Antibody variants against an acidic patch on survivin

The surface this antibody covers is a patch of loops and strand rich in glutamate and aspartate, bordered by helices that bring lysines and a histidine within reach. It belongs to survivin, or baculoviral IAP repeat-containing protein 5. Every structure and binding effect described here is computed, not measured.

The target sequence is: MGAPALPQIWQLYLKNYRIATFKNWPFLEDCACTPERMAEAGFIHCPTENEPDLAQCFFCFKELEGWEPDDNPIEEHRKHSPGCAFLTVKKQMEELTVSEFLKLDRQRAKNKIAKETNNKQKEFEETAKTTRQSIEQLAA

The binder is an antibody Fv, starting from: VH: QVQLQESGPGLVKPSQTLSLTCSFSGFSFTTSSIAVGWIRQPSGKGLEWLAHIRPQGYAKYNPSLKSRLTISKDTSKNQVSLKITSVTAADTAVYFCARIEIRNYLFDSWGQGTLVTVSS VL: DIQMTQSTSSLSASVGDRVTITCRASQSIYGEVNWYQQKPGKAVKLLIYWADELQSGVPSRFSGSGSGTDYTLTISSLQQEDFATYFCQQYYERPVTFGQGTKLEIK

Structure prediction before any mutation:
Amino acid sequence: MGAPALPQIWQLYLKNYRIATFKNWPFLEDCACTPERMAEAGFIHCPTENEPDLAQCFFCFKELEGWEPDDNPIEEHRKHSPGCAFLTVKKQMEELTVSEFLKLDRQRAKNKIAKETNNKQKEFEETAKTTRQSIEQLAA
Amino acid sequence: QVQLQESGPGLVKPSQTLSLTCSFSGFSFTTSSIAVGWIRQPSGKGLEWLAHIRPQGYAKYNPSLKSRLTISKDTSKNQVSLKITSVTAADTAVYFCARIEIRNYLFDSWGQGTLVTVSS
Amino acid sequence: DIQMTQSTSSLSASVGDRVTITCRASQSIYGEVNWYQQKPGKAVKLLIYWADELQSGVPSRFSGSGSGTDYTLTISSLQQEDFATYFCQQYYERPVTFGQGTKLEIK
Repeated sequence: MGAPALPQIWQLYLKNYRIATFKNWPFLEDCACTPERMAEAGFIHCPTENEPDLAQCFFCFKELEGWEPDDNPIEEHRKHSPGCAFLTVKKQMEELTVSEFLKLDRQRAKNKIAKETNNKQKEFEETAKTTRQSIEQLAA
Repeated sequence: QVQLQESGPGLVKPSQTLSLTCSFSGFSFTTSSIAVGWIRQPSGKGLEWLAHIRPQGYAKYNPSLKSRLTISKDTSKNQVSLKITSVTAADTAVYFCARIEIRNYLFDSWGQGTLVTVSS
Repeated sequence: DIQMTQSTSSLSASVGDRVTITCRASQSIYGEVNWYQQKPGKAVKLLIYWADELQSGVPSRFSGSGSGTDYTLTISSLQQEDFATYFCQQYYERPVTFGQGTKLEIK
């Protein structure tokens, strides 16, 4: 019987788990944005049918697409999400004290809640628009 | 150097399909980080992004209009086309095509626009 | 969706004036804003990207600034060719959205 598995979200604190998310990534050799470099910058690969190069930071949840071979993933992350606390951590994840890790993970959880709230607000706004359109049709 | 030109019908009747074509030159439509897309502007109002398509055929749409929009490309002609189904007076606008750097949504080169009026 | 509001729809100014055009986002957008110039019958022109970076070929009298929800475009000494409509645009989240525009007119 092996050790208990890490929760999925905590696995993503480890670079090798982030690297493993990159499947069919178009920038391999001779590129600055290789899967290893993307993962080092905190990105995971989140492709969709129409967004094959969509990458998301596991910590701040910022999504970026339109990658070019010479992009520096860390610099792009800093530019587009300058408040991401993952970018300020100087230690390897394995070197953090429990207190340091929990403080970091509380910020990640806050980031996740903010993203989920924004998604719910978008759903509400679309429903309100559809409802208004239906009311206008009935009043005709 | 970079040039985009819209063409469209001018006048469209309600409930019909509006078809627009963007012809462009002066850049290679092969770079994965660019797209060509459509923005519209009703008279005296702001700009609204509609859709864009990347050279590989990956298309994205404004969610509020997605059910009525279809964007397509013809790479051999350097053209991108947009169709809007079931048009109403609310679709009356000047329609622009633009080159888009998709990382930062830079609409860095625009056509001059074409007016489309939806009227019976 | 993030709403971009340009509270002033029309602004009158004279050649040589310093002009400031404002844009407010409905939430923090962390500098992910671009500015455009529109003249009748002409292609729209990108002026400023990333809140404060000047696009190639744009005169240095144009500048951008701001943070959080509040962003500005400044023309330090207005020229005759600067009379146009100016739009802000956010790209912090999808769909990207534009302000309704500020028309700069000759006083």

Binder residues are marked HC for the heavy chain or LC for the light chain, and unmarked residues belong to survivin. Numbering runs sequentially along each chain. Each design is built on and compared with the best one so far, called the baseline.

What does HC Y105W do in CDR-H3, where the tyrosine only grazes survivin's E65? Computed binding stays about the same, and the baseline stands. The tryptophan finds no lasting contact with the target, so a larger aromatic ring seems to add little here.

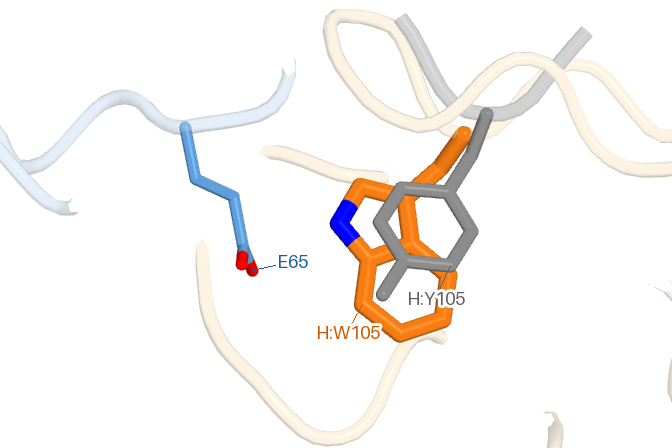
HC Y105W near E65, with the old side chain in gray, the new one in orange and the target in blue. Throughout, dashed lines are the polar contacts of just the one model drawn; the description keeps to bonds found in a majority of the models.

How about HC S33A together with HC R54Y? The CDR-H1 serine rests against G66 and E68 and hydrogen-bonds to the latter, while the CDR-H2 arginine forms salt bridges with D53 and E65. The pair is predicted to diminish binding sharply and is dropped. No reliable bound structure emerges. Removing a positive charge beside acidic residues is a plausible cause, but this design cannot separate the changes.

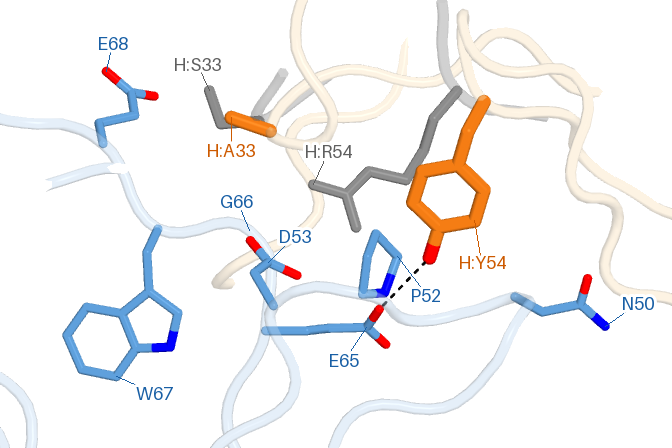
HC S33A and HC R54Y, with target residues including D53, E65, G66 and E68.

What happens when HC A59P is paired with LC E32Q? The alanine, in CDR-H2, has a backbone hydrogen bond to N50, and the glutamate, in CDR-L1, forms a salt bridge with K62. Computed binding goes up, and both changes enter the baseline. The proline keeps the backbone bond and also nestles against N50. The glutamine hydrogen-bonds to K62 and the backbone of H80, and lies against that histidine. Its amide can donate hydrogen bonds as well as accept them, which may help, though either change could be responsible.

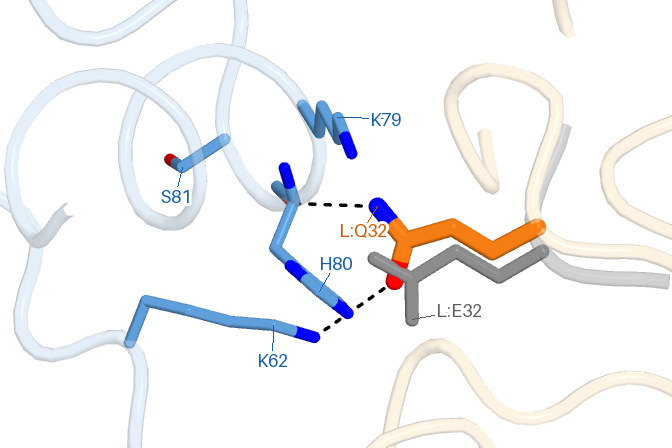
LC E32Q with the target's K62, K79, H80 and S81.

What if HC P59A restores the alanine while LC Y30G removes a CDR-L1 side chain? The proline touches N50, and the tyrosine leans on P82. Predicted binding hardly moves, so neither change is kept. The alanine holds only the backbone bond to N50, the glycine has no stable partner, and HC R103 settles against E76. Unless the effects offset one another, neither ring appears essential.

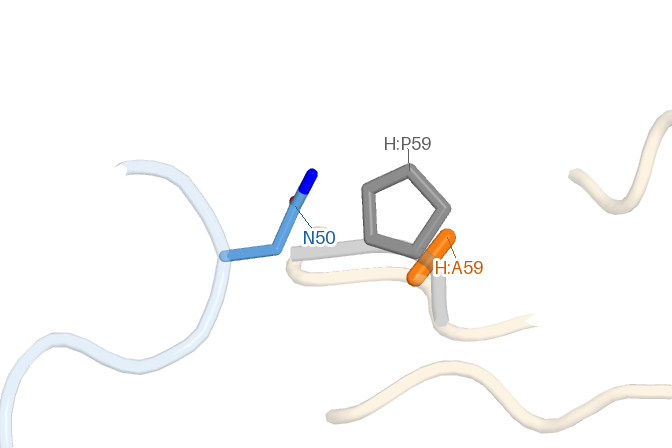
HC P59A beside the target's N50.

How does CDR-H2 respond to HC Y58W and HC K60R? The tyrosine lies against N50 and P52, while the lysine rests on E51 and forms salt bridges with E51 and E65. Computed binding goes down, and the baseline stays. The new residues make the same contacts as the old, which leaves the loss unexplained. One or both larger side chains may simply fit less comfortably.

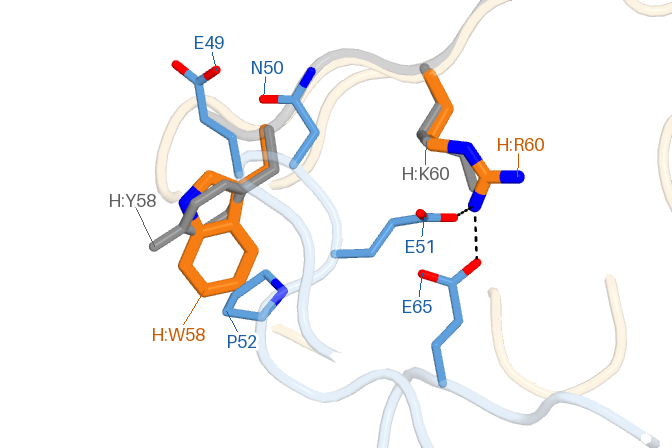
HC Y58W and HC K60R with the target's E49, N50, E51, P52 and E65.

What about HC Y58N with LC Y30I, replacing the tyrosine on N50 and P52 and the one on P82? This combination is predicted to diminish binding and is set aside. The asparagine still touches N50 and P52 and adds a hydrogen bond to the backbone of E49, and the isoleucine still meets P82. However, HC P59 loses its hold on N50, and LC Q32 no longer lies against H80. Those losses may outweigh the new bond, though neither change can be singled out.

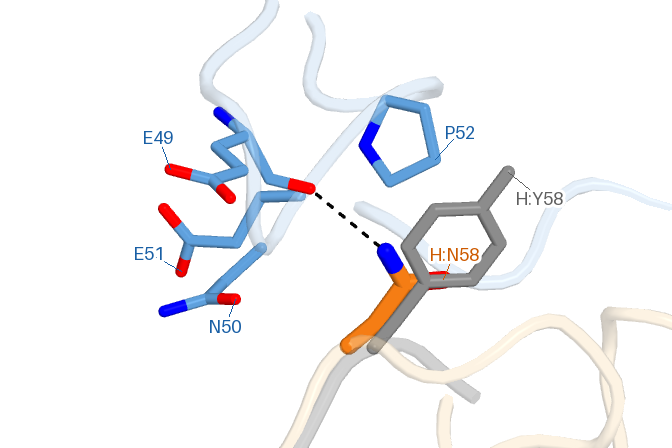
HC Y58N beside the target loop from E49 to P52.

How does LC Y30D fare alone, putting aspartate where the tyrosine meets P82? It is predicted to boost binding and joins the baseline. The aspartate touches P82 too, so the contacts offer no clear explanation. A small charged group might suit the local solvent or electrostatics better than a ring, but that is conjecture.

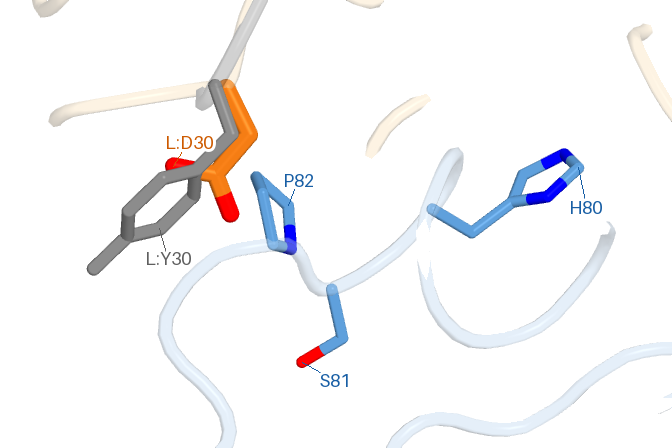
LC Y30D with the target's H80, S81 and P82.

What does HC R54Y do by itself to the position that pairs with D53 and E65? Computed binding goes down steeply, and the arginine stays. The tyrosine manages a hydrogen bond to E65, but the salt bridges are gone. A neutral hydroxyl is probably a poor substitute for a positive charge between these carboxylates. This change could also account for the earlier loss alongside HC S33A, whose own effect remains unknown.

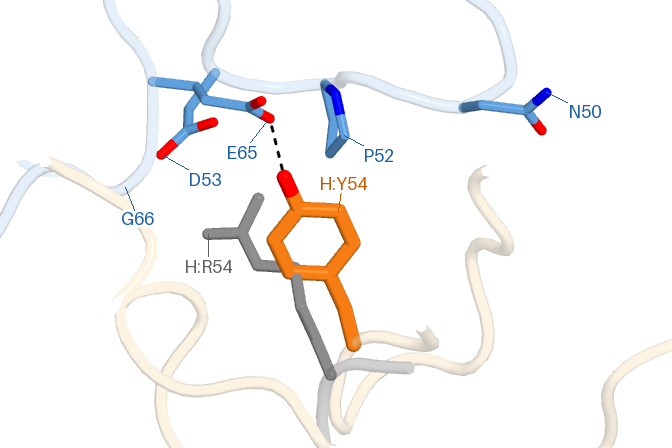
HC R54Y with the target's N50, P52, D53, E65 and G66.

And HC Y105R, at the tyrosine that just brushes E65? Computed binding goes up, making this the new baseline. The arginine forms a salt bridge with E65, while HC K60 gives up its own bridge to that glutamate and comes to rest against N50. Since tryptophan makes little difference at this position, the benefit probably comes from charge and reach more than size.

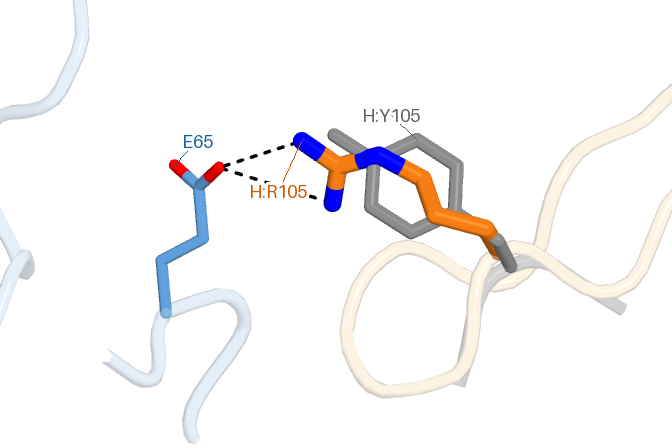
HC Y105R beside the target's E65.

What comes of HC P59H, where the proline touches N50 and bonds to it through the backbone? Predicted binding is essentially unchanged, and the proline remains. The histidine preserves those contacts and adds a hydrogen bond to N50, but HC K60 slips away from the same residue. The gain and loss may cancel, or the side chain here may matter little.

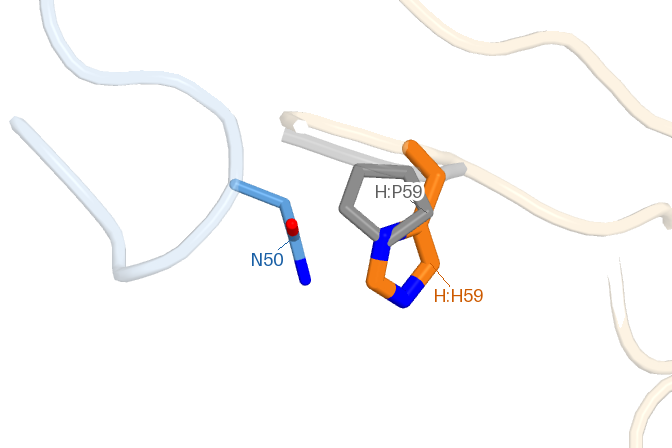
HC P59H next to the target's N50.

How does HC R103K play out in CDR-H3? The arginine lies against L64, W67 and H80, hydrogen-bonds to the backbones of E65 and G66, and forms salt bridges with D71 and E76. Computed binding holds about level, and the baseline keeps its arginine. The lysine retains the D71 bridge and the G66 bond while resting against E65, E76 and H80. Nearby, HC E101 ends up close to the similarly charged E68. A long, positive side chain seems to matter more than the exact set of contacts.

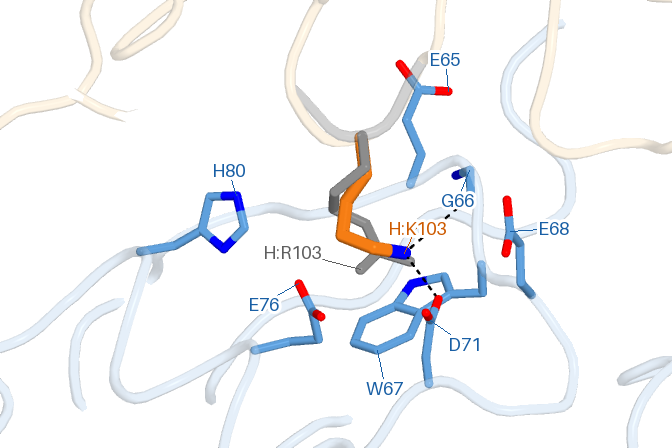
HC R103K among target residues including E65, G66, D71, E76 and H80.

What does HC P59A do on its own, taking away the ring that touches N50? There is no appreciable shift in computed binding, so the baseline is unchanged. The alanine keeps the backbone hydrogen bond, though neither it nor HC K60 now sits snugly against N50. This suggests that LC E32Q supplies most of the gain seen when it arrives with HC A59P, although the surrounding design now differs.

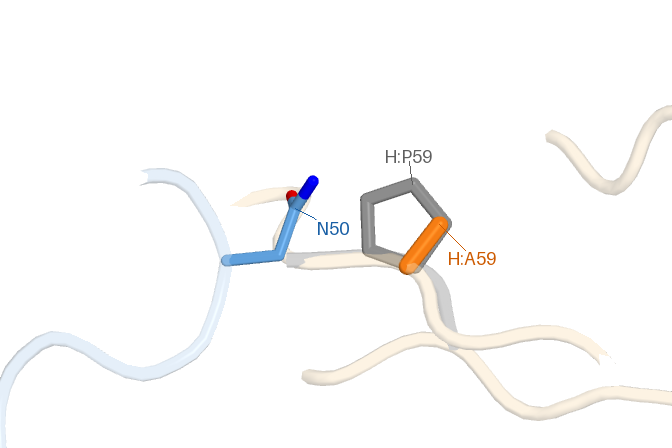
HC P59A and the target's N50.

What follows from combining HC I102H and HC R103D? The CDR-H3 isoleucine sits against E65 and G66, beside the arginine that reaches D71 and E76. Together they are predicted to diminish binding severely, and neither is carried forward. The complex cannot be modelled with confidence, so the new contacts are unknown. Aspartate would probably be repelled by this acidic site, but the histidine could be costly too.

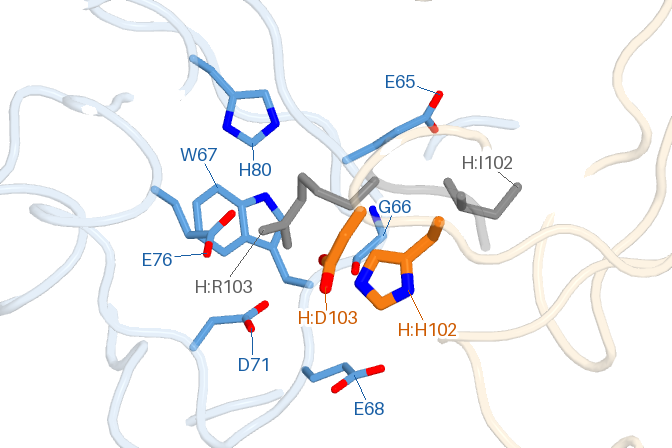
HC I102H and HC R103D overlaid on the baseline's pose, with target residues including E65, G66, D71 and E76.

Where does HC Y58V lead, swapping the ring on N50 and P52 for a short, branched side chain? Computed binding goes down by a wide margin, and the tyrosine stays. The valine touches N50 but misses P52, and HC P59 no longer nestles against N50, although HC S33 gains contact with G66. Tyrosine's shape may fit this loop especially well, which would agree with the losses in the designs containing tryptophan or asparagine.

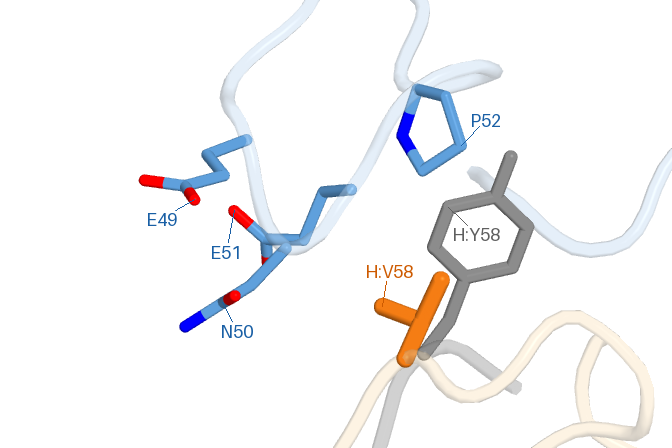
HC Y58V with the target's E49, N50, E51 and P52.

What does HC I102H do alone, replacing the isoleucine against E65 and G66? It is predicted to diminish binding greatly and is not adopted. Again there is no dependable bound structure from which to read contacts. A polar ring may fit poorly where an aliphatic side chain lies against the loop. Because this change suffices for a large loss, the paired design does not establish the cost of HC R103D.

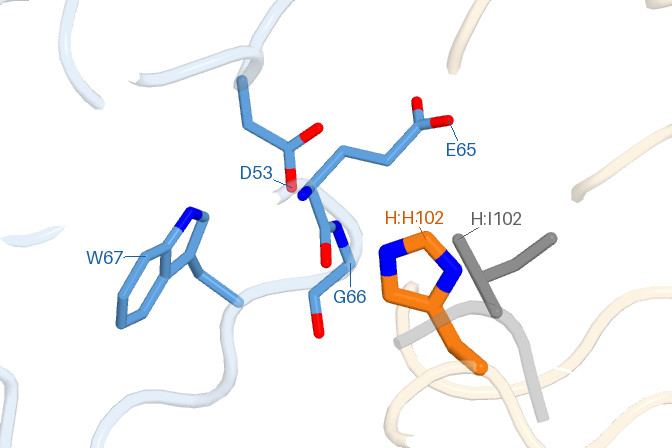
HC I102H overlaid on the baseline's pose, with the target's D53, E65, G66 and W67.

The best design overall carries HC A59P, HC Y105R, LC Y30D and LC E32Q. Its computed binding is far better than that of the start, and its interface is modelled with confidence.

Its sequence is: VH: QVQLQESGPGLVKPSQTLSLTCSFSGFSFTTSSIAVGWIRQPSGKGLEWLAHIRPQGYPKYNPSLKSRLTISKDTSKNQVSLKITSVTAADTAVYFCARIEIRNRLFDSWGQGTLVTVSS VL: DIQMTQSTSSLSASVGDRVTITCRASQSIDGQVNWYQQKPGKAVKLLIYWADELQSGVPSRFSGSGSGTDYTLTISSLQQEDFATYFCQQYYERPVTFGQGTKLEIK

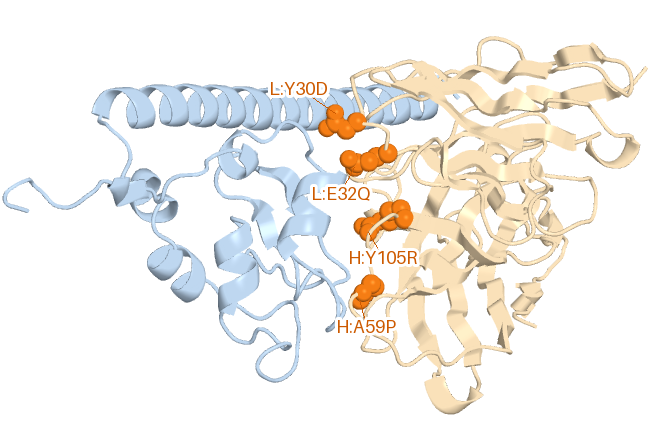
The whole final complex, with survivin in pale blue, the binder in pale orange and side chains that differ from the start as orange spheres.

Against this surface, the predictions favor positive heavy-chain side chains facing the acidic residues: HC R54 at D53 and E65, HC R105 at E65, and HC R103 at D71 and E76, where lysine does about as well. They also favor particular shapes against the loops, with HC Y58 over N50 and P52 and HC I102 against E65 and G66. HC position 59 is permissive, keeping its backbone bond as alanine, proline or histidine.

On the light chain, the predictions favor LC D30 beside P82 and probably the neutral amide of LC Q32 between K62 and H80. Other modelled contacts, such as HC K60 with E51, LC W50 with K79 and H80, and LC E93 with N118 and K122, are not tested individually. The changes to avoid are those with the clearest predicted costs: trading the charge of HC R54 for tyrosine, shrinking HC Y58 to valine, and putting histidine in place of HC I102.